The target is a HEAT repeat domain-containing protein from bacteria, and the binder is an antibody Fv, numbered sequentially along each chain.

Target sequence: MKKEVSDRELKKIVADFLEMGHVDNIFEMFKRDKSYYCWTGELLDDERFGVRLGITVLFEELKLHCEDDIHLAVDSLCNALKESPPHVRGDAVNILGIIGSEDALVCVRNALEDDSPQVREVAKDVLEECE

Starting design: VH: QVQLQESGPGLVAPSQSLSITCTVSGFPRTAHFDNWVRQPPGKGLEWLGMIITAVYKFYNSALKSRLSISKDNSKSQVFLKMNSLHTDDTARYYCARENNLYMDYWGQGTTVTVSS VL: DIVLTQSPASLSASVGETVTITCRASGNIYNALAWYQQKQGKSPQLLVYYASNLEDGVPSRFSGSGSGTQYSLKINSLQPDDFGSYYCQHQDEWMTFGGGTKLEIK

Predicted structure:
Amino acid sequence: MKKEVSDRELKKIVADFLEMGHVDNIFEMFKRDKSYYCWTGELLDDERFGVRLGITVLFEELKLHCEDDIHLAVDSLCNALKESPPHVRGDAVNILGIIGSEDALVCVRNALEDDSPQVREVAKDVLEECE
Amino acid sequence: QVQLQESGPGLVAPSQSLSITCTVSGFPRTAHFDNWVRQPPGKGLEWLGMIITAVYKFYNSALKSRLSISKDNSKSQVFLKMNSLHTDDTARYYCARENNLYMDYWGQGTTVTVSS
Amino acid sequence: DIVLTQSPASLSASVGETVTITCRASGNIYNALAWYQQKQGKSPQLLVYYASNLEDGVPSRFSGSGSGTQYSLKINSLQPDDFGSYYCQHQDEWMTFGGGTKLEIK
């Protein structure tokens, strides 16, 4: 394996771009190669709020322009609901609400029972908007 | 050109409710997050809350029970409502556009005086 | 919740002097710190973002620096137009401001 950027290296670069506000570069990256959607939950698991906010902005843009593809992130985001700190789980619930597919909303409904009051509140608000 | 303009009631009695409208222009209606910040006379800046999506919002915890932030992208408007006003709520109220963790455009602010 | 402690609360200086205002965060904020200038009677204006990047149109005599929990705004060759209040700011799920520094020209 020579001269190729590893997935780990690329994930770090993506997170750095999101923190710096370069969401448009990441939008074009996801638009060109849909395999990156499965990284969403892993990218969201970042202690820097700027990265998590950047992913929210990214998915607002993807919802508008790539609606047929955004469901590809659902499994990754649902896994984040099991494995991440409460702040990350709240962001995951919000993004699942942006996606809005039936499989996304199953995970949002499960978050009504989350240990964190903040996560439960986000889940409630998302479901009220979708109903 | 990005512009934000607050419009509020001016004078409000204690125990009543405050409603302020921020009208925004010069950027896409769905492509921004909005913050509300207030400044009591002679004092510093106090963040009130932000709205990311119609359902994803954050509030200053000390004020959360009295605050509601909403938006209507079709009208390019963001709304602040505060209940149970006290004279300490007298302040200049600003809306500001967020660009990735910082506020690059601010409205001119609107002064709200809470007095009987 | 991150708390920003800004110092000094007020400062008097003469035109041509160099001043430094500091902002200490209660925990690591990863350079996610902005500085705002507020002239009397006006709205705040962004000066510096991401600790050290100057906003377009801000004179180069302003500079931001720092990392971790310690941040500074430096104003070289102070001009009459520089007086007013200065605020540091950080955003996580919560936005917080420093208490402000009032800069008065002697």

Structures and effects on binding alike were computed, not measured: each verdict rests on how a structure prediction model scored the interface.

## Design 1: heavy-chain Y56N / light-chain Y50R

The heavy-chain Y56N / light-chain Y50R variant showed poorer predicted binding, so the starting design remained the best design so far. Heavy-chain Tyr56, in CDR-H2, had lain against the target's Gly90, Asp91, Asn94 and Val122 and hydrogen-bonded to Asp91, both to its side chain and to its backbone. Light-chain Tyr50, in CDR-L2, had hydrogen-bonded to the target's Glu19 and rested on Glu19 and Met20. The model could not place either replacement with confidence. Asn is much smaller than Tyr and has no aromatic ring, which may be why it could not fill the same role. Arg carries a charge opposite to Glu19's, yet no dependable contact appeared. The two mutations were not separated.

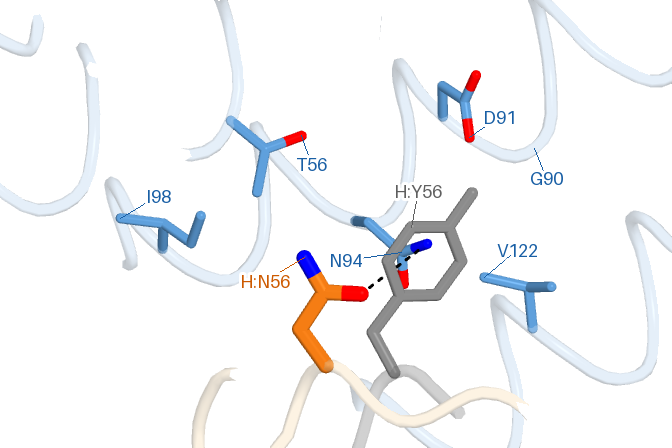
Close-up of heavy-chain Y56N, with the old side chain in gray, the new one in orange and the target's residues, including Asp91, Asn94 and Val122, in blue. Dashes in these pictures mark polar contacts in a single prediction; some don't hold up in repeat predictions, and the text doesn't count them.

## Design 2: heavy-chain I52L / light-chain Y30F

The heavy-chain I52L / light-chain Y30F variant probably bound far more strongly, by the model's estimate, and became the best design so far. Heavy-chain Ile52, in CDR-H2, had sat on the target's Leu53; Leu52 instead made light contact with Thr56 and Val57. Light-chain Tyr30, in CDR-L1, had hydrogen-bonded to the target's Glu47. Phe30 has no hydroxyl to do so, and its ring lay on the target's Arg48. Nearby, heavy-chain Ala54 gained contact with Glu129, while Tyr56 picked up Thr56 but lost Val122 and its bond to the backbone of Asp91. These mixed gains and losses do not explain so large an improvement, nor show which mutation mattered.

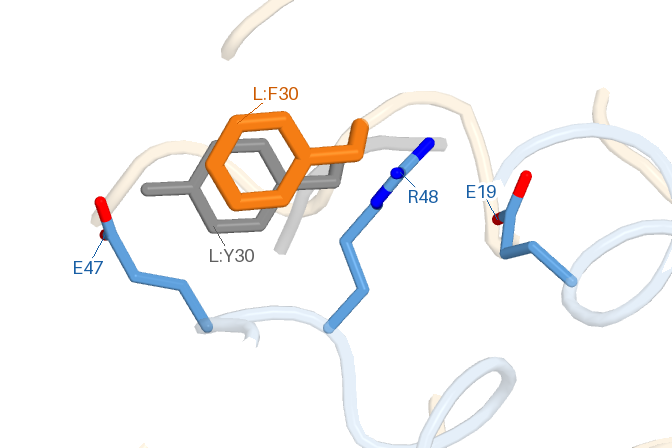
Close-up of light-chain Y30F with the target's Glu19, Glu47 and Arg48.

## Design 3: heavy-chain F58L/L101N

Versus the best design so far, heavy-chain F58L/L101N was predicted to bind far worse, and it was not carried forward. Phe58, in CDR-H2, had been stacked against the target's Phe49, and Leu101, in CDR-H3, had covered Phe49 and Gly50. Neither new side chain received a confident position. Leu lacks Phe's aromatic ring and Asn is polar, so both changes probably suited the greasy surface of Phe49 less well. Which one did more harm is unknown.

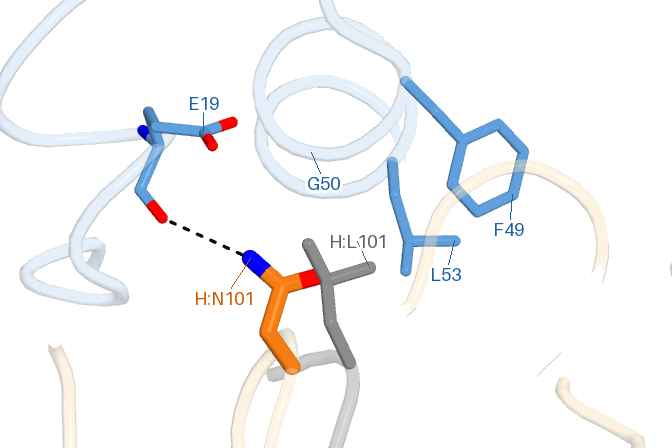
Close-up of heavy-chain L101N with the target's Glu19, Phe49, Gly50 and Leu53.

## Design 4: heavy-chain M50W/A54H

The interaction made by the heavy-chain M50W/A54H variant lost a great deal of predicted strength against the best design so far, which stayed in place. Both positions are in CDR-H2, and both kept their partners: Trp50 still touched the target's Phe49, as Met50 had, and His54 still touched Glu129, as Ala54 had. The losses came elsewhere. Heavy-chain Asn100 gave up its hydrogen bond to the backbone of Glu19, and light-chain Asp92 left Phe49. Heavy-chain Arg29 gained a salt bridge with Asp24, but this evidently did not compensate. Both new side chains are bulkier, and they may have disturbed their surroundings.

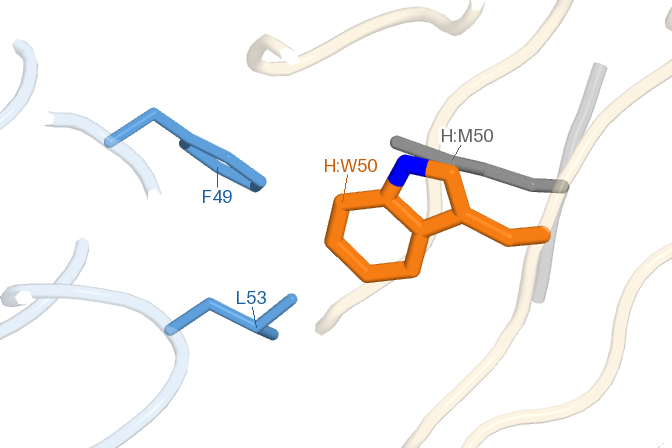
Close-up of heavy-chain M50W with the target's Phe49 and Leu53.

## Design 5: heavy-chain L52Q/T53N

Heavy-chain L52Q/T53N is worth a look, because it was predicted to impair binding to the target severely even though it added contacts. The best design so far was unchanged. In CDR-H2, Leu52 had lightly touched the target's Thr56 and Val57; Gln52 brushed those two plus Glu60 and Asn94. Its neighbor Thr53 had only grazed Glu60, whereas Asn53 formed a hydrogen bond to Asn94. One plausible reason for the loss is that Gln put a polar group beside Val57, where Leu's apolar side chain was a better match.

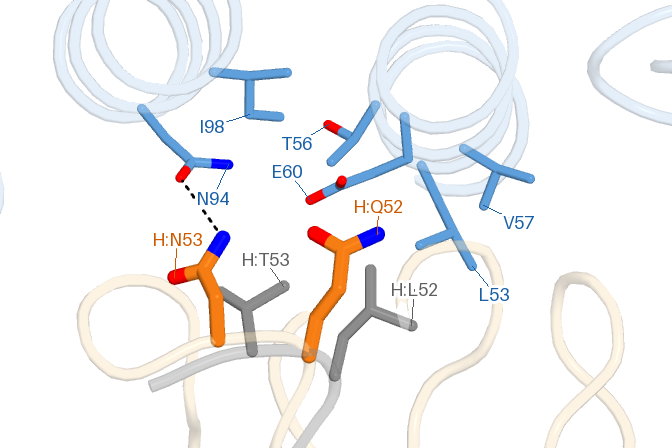
Close-up of heavy-chain L52Q/T53N with target residues including Leu53, Thr56, Val57, Glu60 and Asn94.

## Design 6: heavy-chain L101Q / light-chain D92Y

For the heavy-chain L101Q / light-chain D92Y variant, binding to the target probably deteriorated sharply, according to the model, and the best design so far was kept. Heavy-chain Leu101 had rested on the target's Phe49 and Gly50, and light-chain Asp92, in CDR-L3, had also touched Phe49. Neither Gln101 nor Tyr92 could be positioned reliably. As with Asn in design 3, a polar side chain at heavy-chain 101 probably matched Phe49 poorly, though Tyr92 may share the blame.

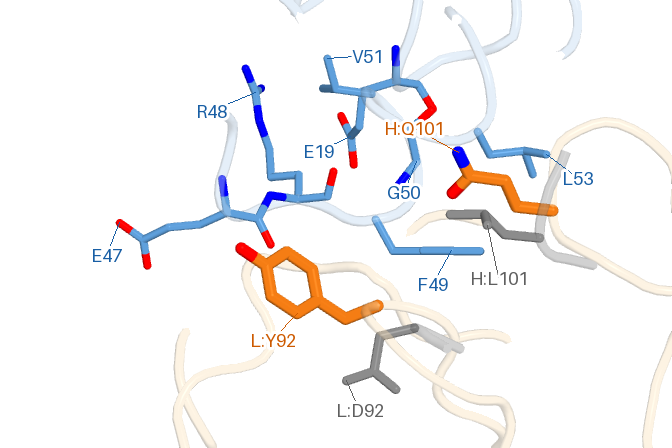
Close-up of heavy-chain L101Q and light-chain D92Y, the variant laid onto the earlier design's pose, with target residues including Glu19, Arg48, Phe49 and Gly50.

## Design 7: heavy-chain L52Y/F58M

The heavy-chain L52Y/F58M variant showed much poorer predicted binding, and the best design so far held. Leu52 had lightly touched the target's Thr56 and Val57, and Phe58 had sat on Phe49. Both replacements lacked a trustworthy placement. Tyr is larger than Leu and may not have fitted at 52, while Met, like Leu in design 3, took away the aromatic ring facing Phe49. The pairing leaves their shares unresolved.

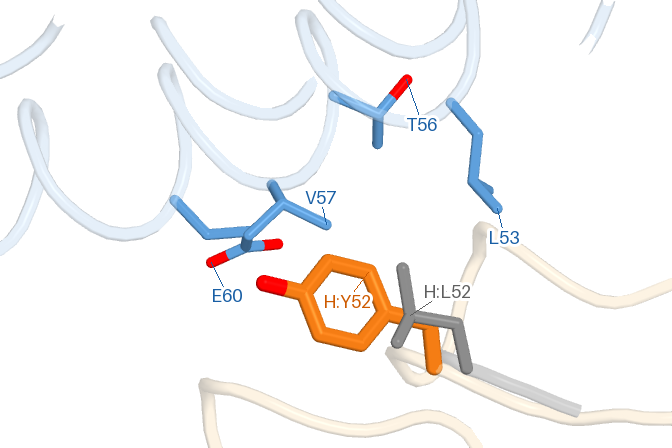
Close-up of heavy-chain L52Y with the target's Leu53, Thr56, Val57 and Glu60.

## Design 8: heavy-chain F33V/L101I

The heavy-chain F33V/L101I variant probably bound far more strongly, again as a prediction, and became the best design so far. Phe33, in CDR-H1, had touched the target's Phe49 and Leu53; the smaller Val33 kept only Leu53. Ile101 covered Phe49 and Gly50 just as Leu101 had. Elsewhere in CDR-H1, heavy-chain Arg29 gained a salt bridge with Asp24 and contact with Glu61, and the backbone of Thr30 hydrogen-bonded to Glu61. In CDR-H2, Met50, Ala54 and Val55 each lost a contact. The new bonds in CDR-H1 may have helped, but neither mutation can be credited alone.

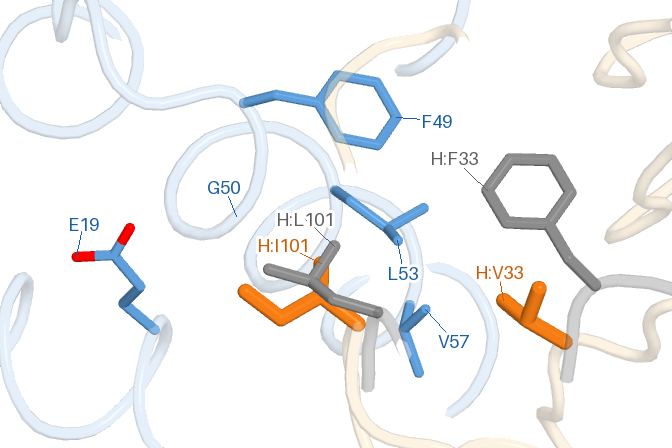
Close-up of heavy-chain F33V/L101I with target residues including Phe49, Gly50, Leu53 and Val57.

## Design 9: heavy-chain A31R / light-chain E93L

Versus the best design so far, heavy-chain A31R / light-chain E93L was predicted to bind far worse and was set aside. Heavy-chain Ala31, in CDR-H1, had nestled against the target's Glu60 and Glu61, its backbone hydrogen-bonding to Glu61. Arg31 formed a salt bridge with Glu60 and reached Leu64, but that backbone bond was gone, as was Thr30's. Heavy-chain Asn99 also lost its hydrogen bond to the backbone of Gly21. Light-chain Leu93, in CDR-L3, stayed on Phe49 as Glu93 had. The long Arg side chain may have cost more in displaced bonds than its charge repaid.

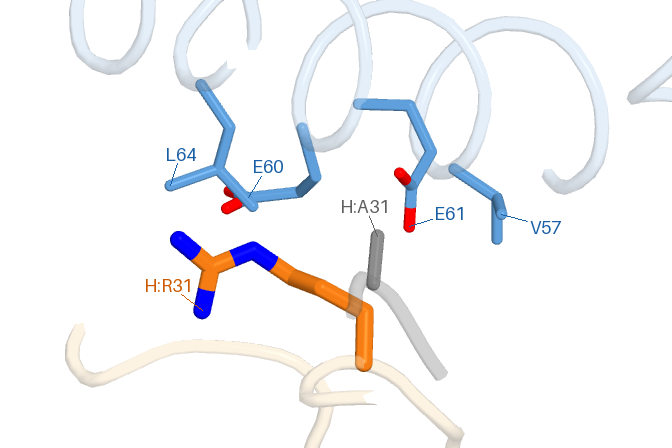
Close-up of heavy-chain A31R with the target's Val57, Glu60, Glu61 and Leu64.

## Design 10: light-chain Q91E/D92A

The interaction made by the light-chain Q91E/D92A variant lost much of its predicted strength against the best design so far, which was retained. Both residues are in CDR-L3. Gln91 had sat firmly on the target's Phe49, and Glu91 only grazed it. Asp92 had lightly touched Phe49 and Arg52; Ala92 kept just the first. Light-chain Glu93 gained a salt bridge with Arg52, but heavy-chain Val33 lost Leu53 and Asn100 lost its hydrogen bond to the backbone of Leu18. A charged Glu probably suited the aromatic Phe49 less than neutral Gln did.

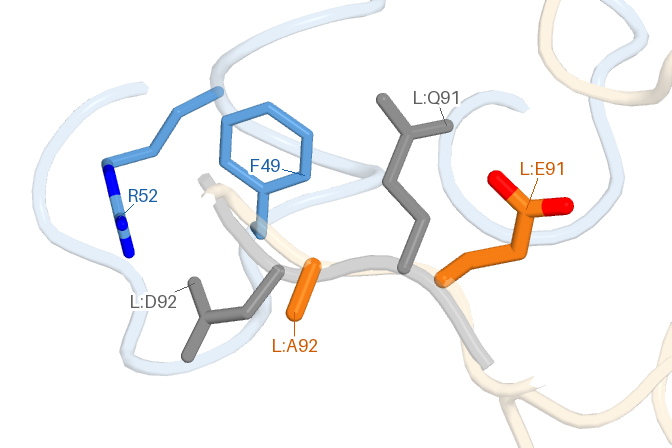
Close-up of light-chain Q91E/D92A with the target's Phe49 and Arg52.

## Design 11: heavy-chain L52F/A54P

Heavy-chain L52F/A54P is worth a look, because it was predicted to impair binding to the target strongly while keeping position 52 apolar. The best design so far stood. Leu52 had by now settled against the target's Thr56, Val57 and Glu60, and Ala54 had lightly touched Glu129. The model was unsure where either new side chain went. Phe is bulkier than Leu, so size may be the problem at 52, as it may have been for Tyr in design 7.

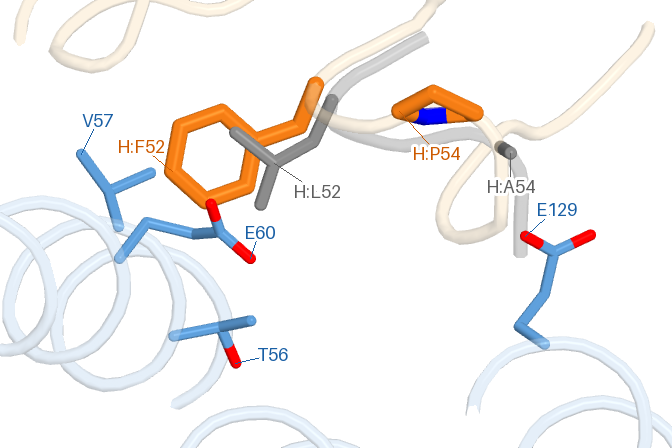
Close-up of heavy-chain L52F/A54P, the variant laid onto the earlier design's pose, with the target's Thr56, Val57, Glu60 and Glu129.

## Design 12: heavy-chain R29K/I101L

For the heavy-chain R29K/I101L variant, binding to the target probably improved, by the model's reckoning, and it became the best design so far. Arg29 had formed a salt bridge with the target's Asp24 and touched Glu61; Lys29 instead hydrogen-bonded to His65 through its backbone. Ile101 had covered Phe49 and Gly50, while Leu101, a return to the starting residue, lay on Glu19 and Gly50. Heavy-chain Asn100 and Tyr102 both gained contact with Gly21. That closer CDR-H3 contact may have outweighed the lost salt bridge, but the two mutations were not tested apart.

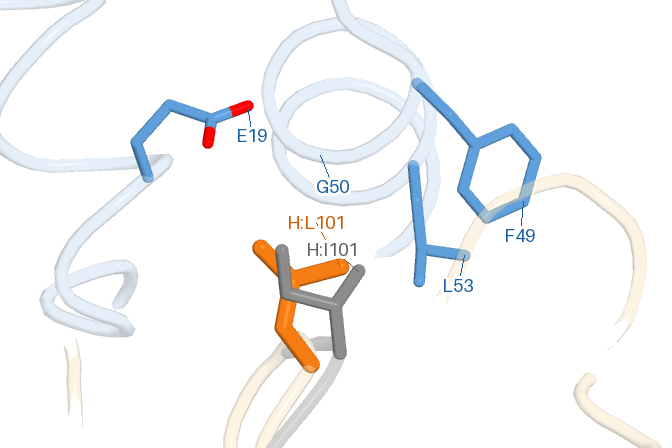
Close-up of heavy-chain I101L with the target's Glu19, Phe49, Gly50 and Leu53.

## Design 13: heavy-chain A54P / light-chain A32S

The heavy-chain A54P / light-chain A32S variant showed poorer predicted binding, and the best design so far was kept. Heavy-chain Pro54 pressed more fully on the target's Glu129 than Ala54 had, and light-chain Ser32, in CDR-L1, grazed Glu19 just as Ala32 had. Heavy-chain Lys29 exchanged its backbone bond to His65 for a salt bridge with Asp24, and Asn100 lost its hydrogen bond to the backbone of Leu18. That last loss may have contributed; the direct contacts at the mutated positions do not explain the result.

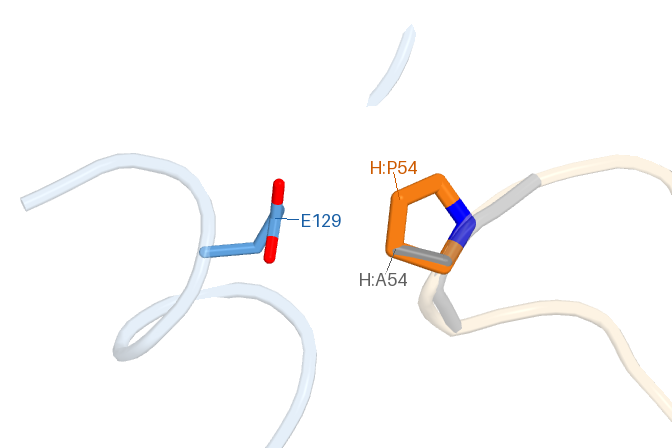
Close-up of heavy-chain A54P with the target's Glu129.

## Design 14: heavy-chain A54P/Y102N

The heavy-chain A54P/Y102N variant probably bound less strongly, as modelled, and did not replace the best design so far. Pro54 again pressed on the target's Glu129. Tyr102, in CDR-H3, had hydrogen-bonded to the backbone of Glu19 and covered Met20 and Gly21; Asn102 merely brushed Met20. The smaller Asn probably could not replace Tyr's broad contact. Asn100 again lost its bond to the backbone of Leu18, so Pro54 may also have played a part.

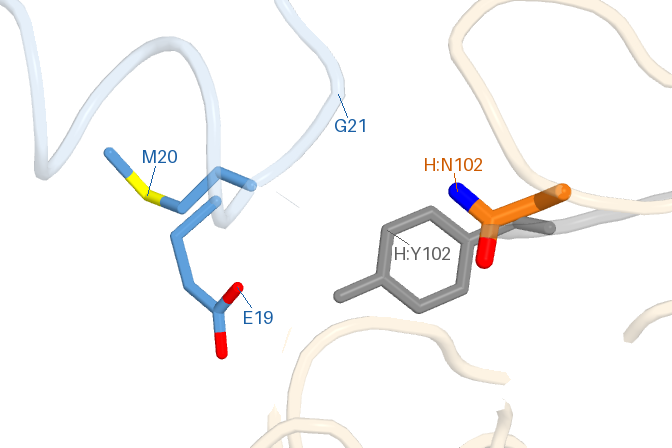
Close-up of heavy-chain Y102N with the target's Glu19, Met20 and Gly21.

## The overall best design

Design 12 finished as the overall best, with predicted binding far better than the start. It differs by heavy-chain R29K, F33V and I52L and light-chain Y30F; heavy-chain 101 is Leu again.

Final sequence: VH: QVQLQESGPGLVAPSQSLSITCTVSGFPKTAHVDNWVRQPPGKGLEWLGMILTAVYKFYNSALKSRLSISKDNSKSQVFLKMNSLHTDDTARYYCARENNLYMDYWGQGTTVTVSS VL: DIVLTQSPASLSASVGETVTITCRASGNIFNALAWYQQKQGKSPQLLVYYASNLEDGVPSRFSGSGSGTQYSLKINSLQPDDFGSYYCQHQDEWMTFGGGTKLEIK

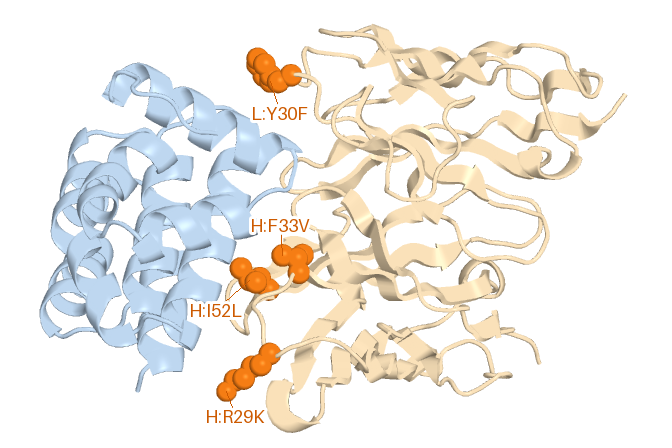
The whole final complex, with the target in pale blue, the binder in pale orange and the side chains that differ from the start as orange spheres.

## What this target wants from a binder

The predictions favor an apolar, mid-sized side chain at heavy-chain 52, beside the target's Thr56 and Val57. Leu served best, while Gln, Tyr and Phe all appeared in losing designs. Around the target's Phe49, they favor Phe at heavy-chain 58 and Leu or Ile at 101. Asn and Gln at 101 are best avoided, and so, more tentatively, is Glu at light-chain 91.

Heavy-chain Tyr102 appears valuable for the target's Glu19, Met20 and Gly21, and Tyr56 for the helix surface around Asn94. Asn did poorly at both, though always alongside another mutation. Asn100 is worth protecting for its hydrogen bonds to the target's backbone.

Small residues look preferable at heavy-chain 31 and 54: Arg at 31, and His or Pro at 54, came only with losses, though never alone. At light-chain 30, Phe beside the target's Arg48 came with a large gain, shared with I52L. Finally, an added salt bridge or hydrogen bond was no guarantee: several designs gained one and were still predicted to bind worse.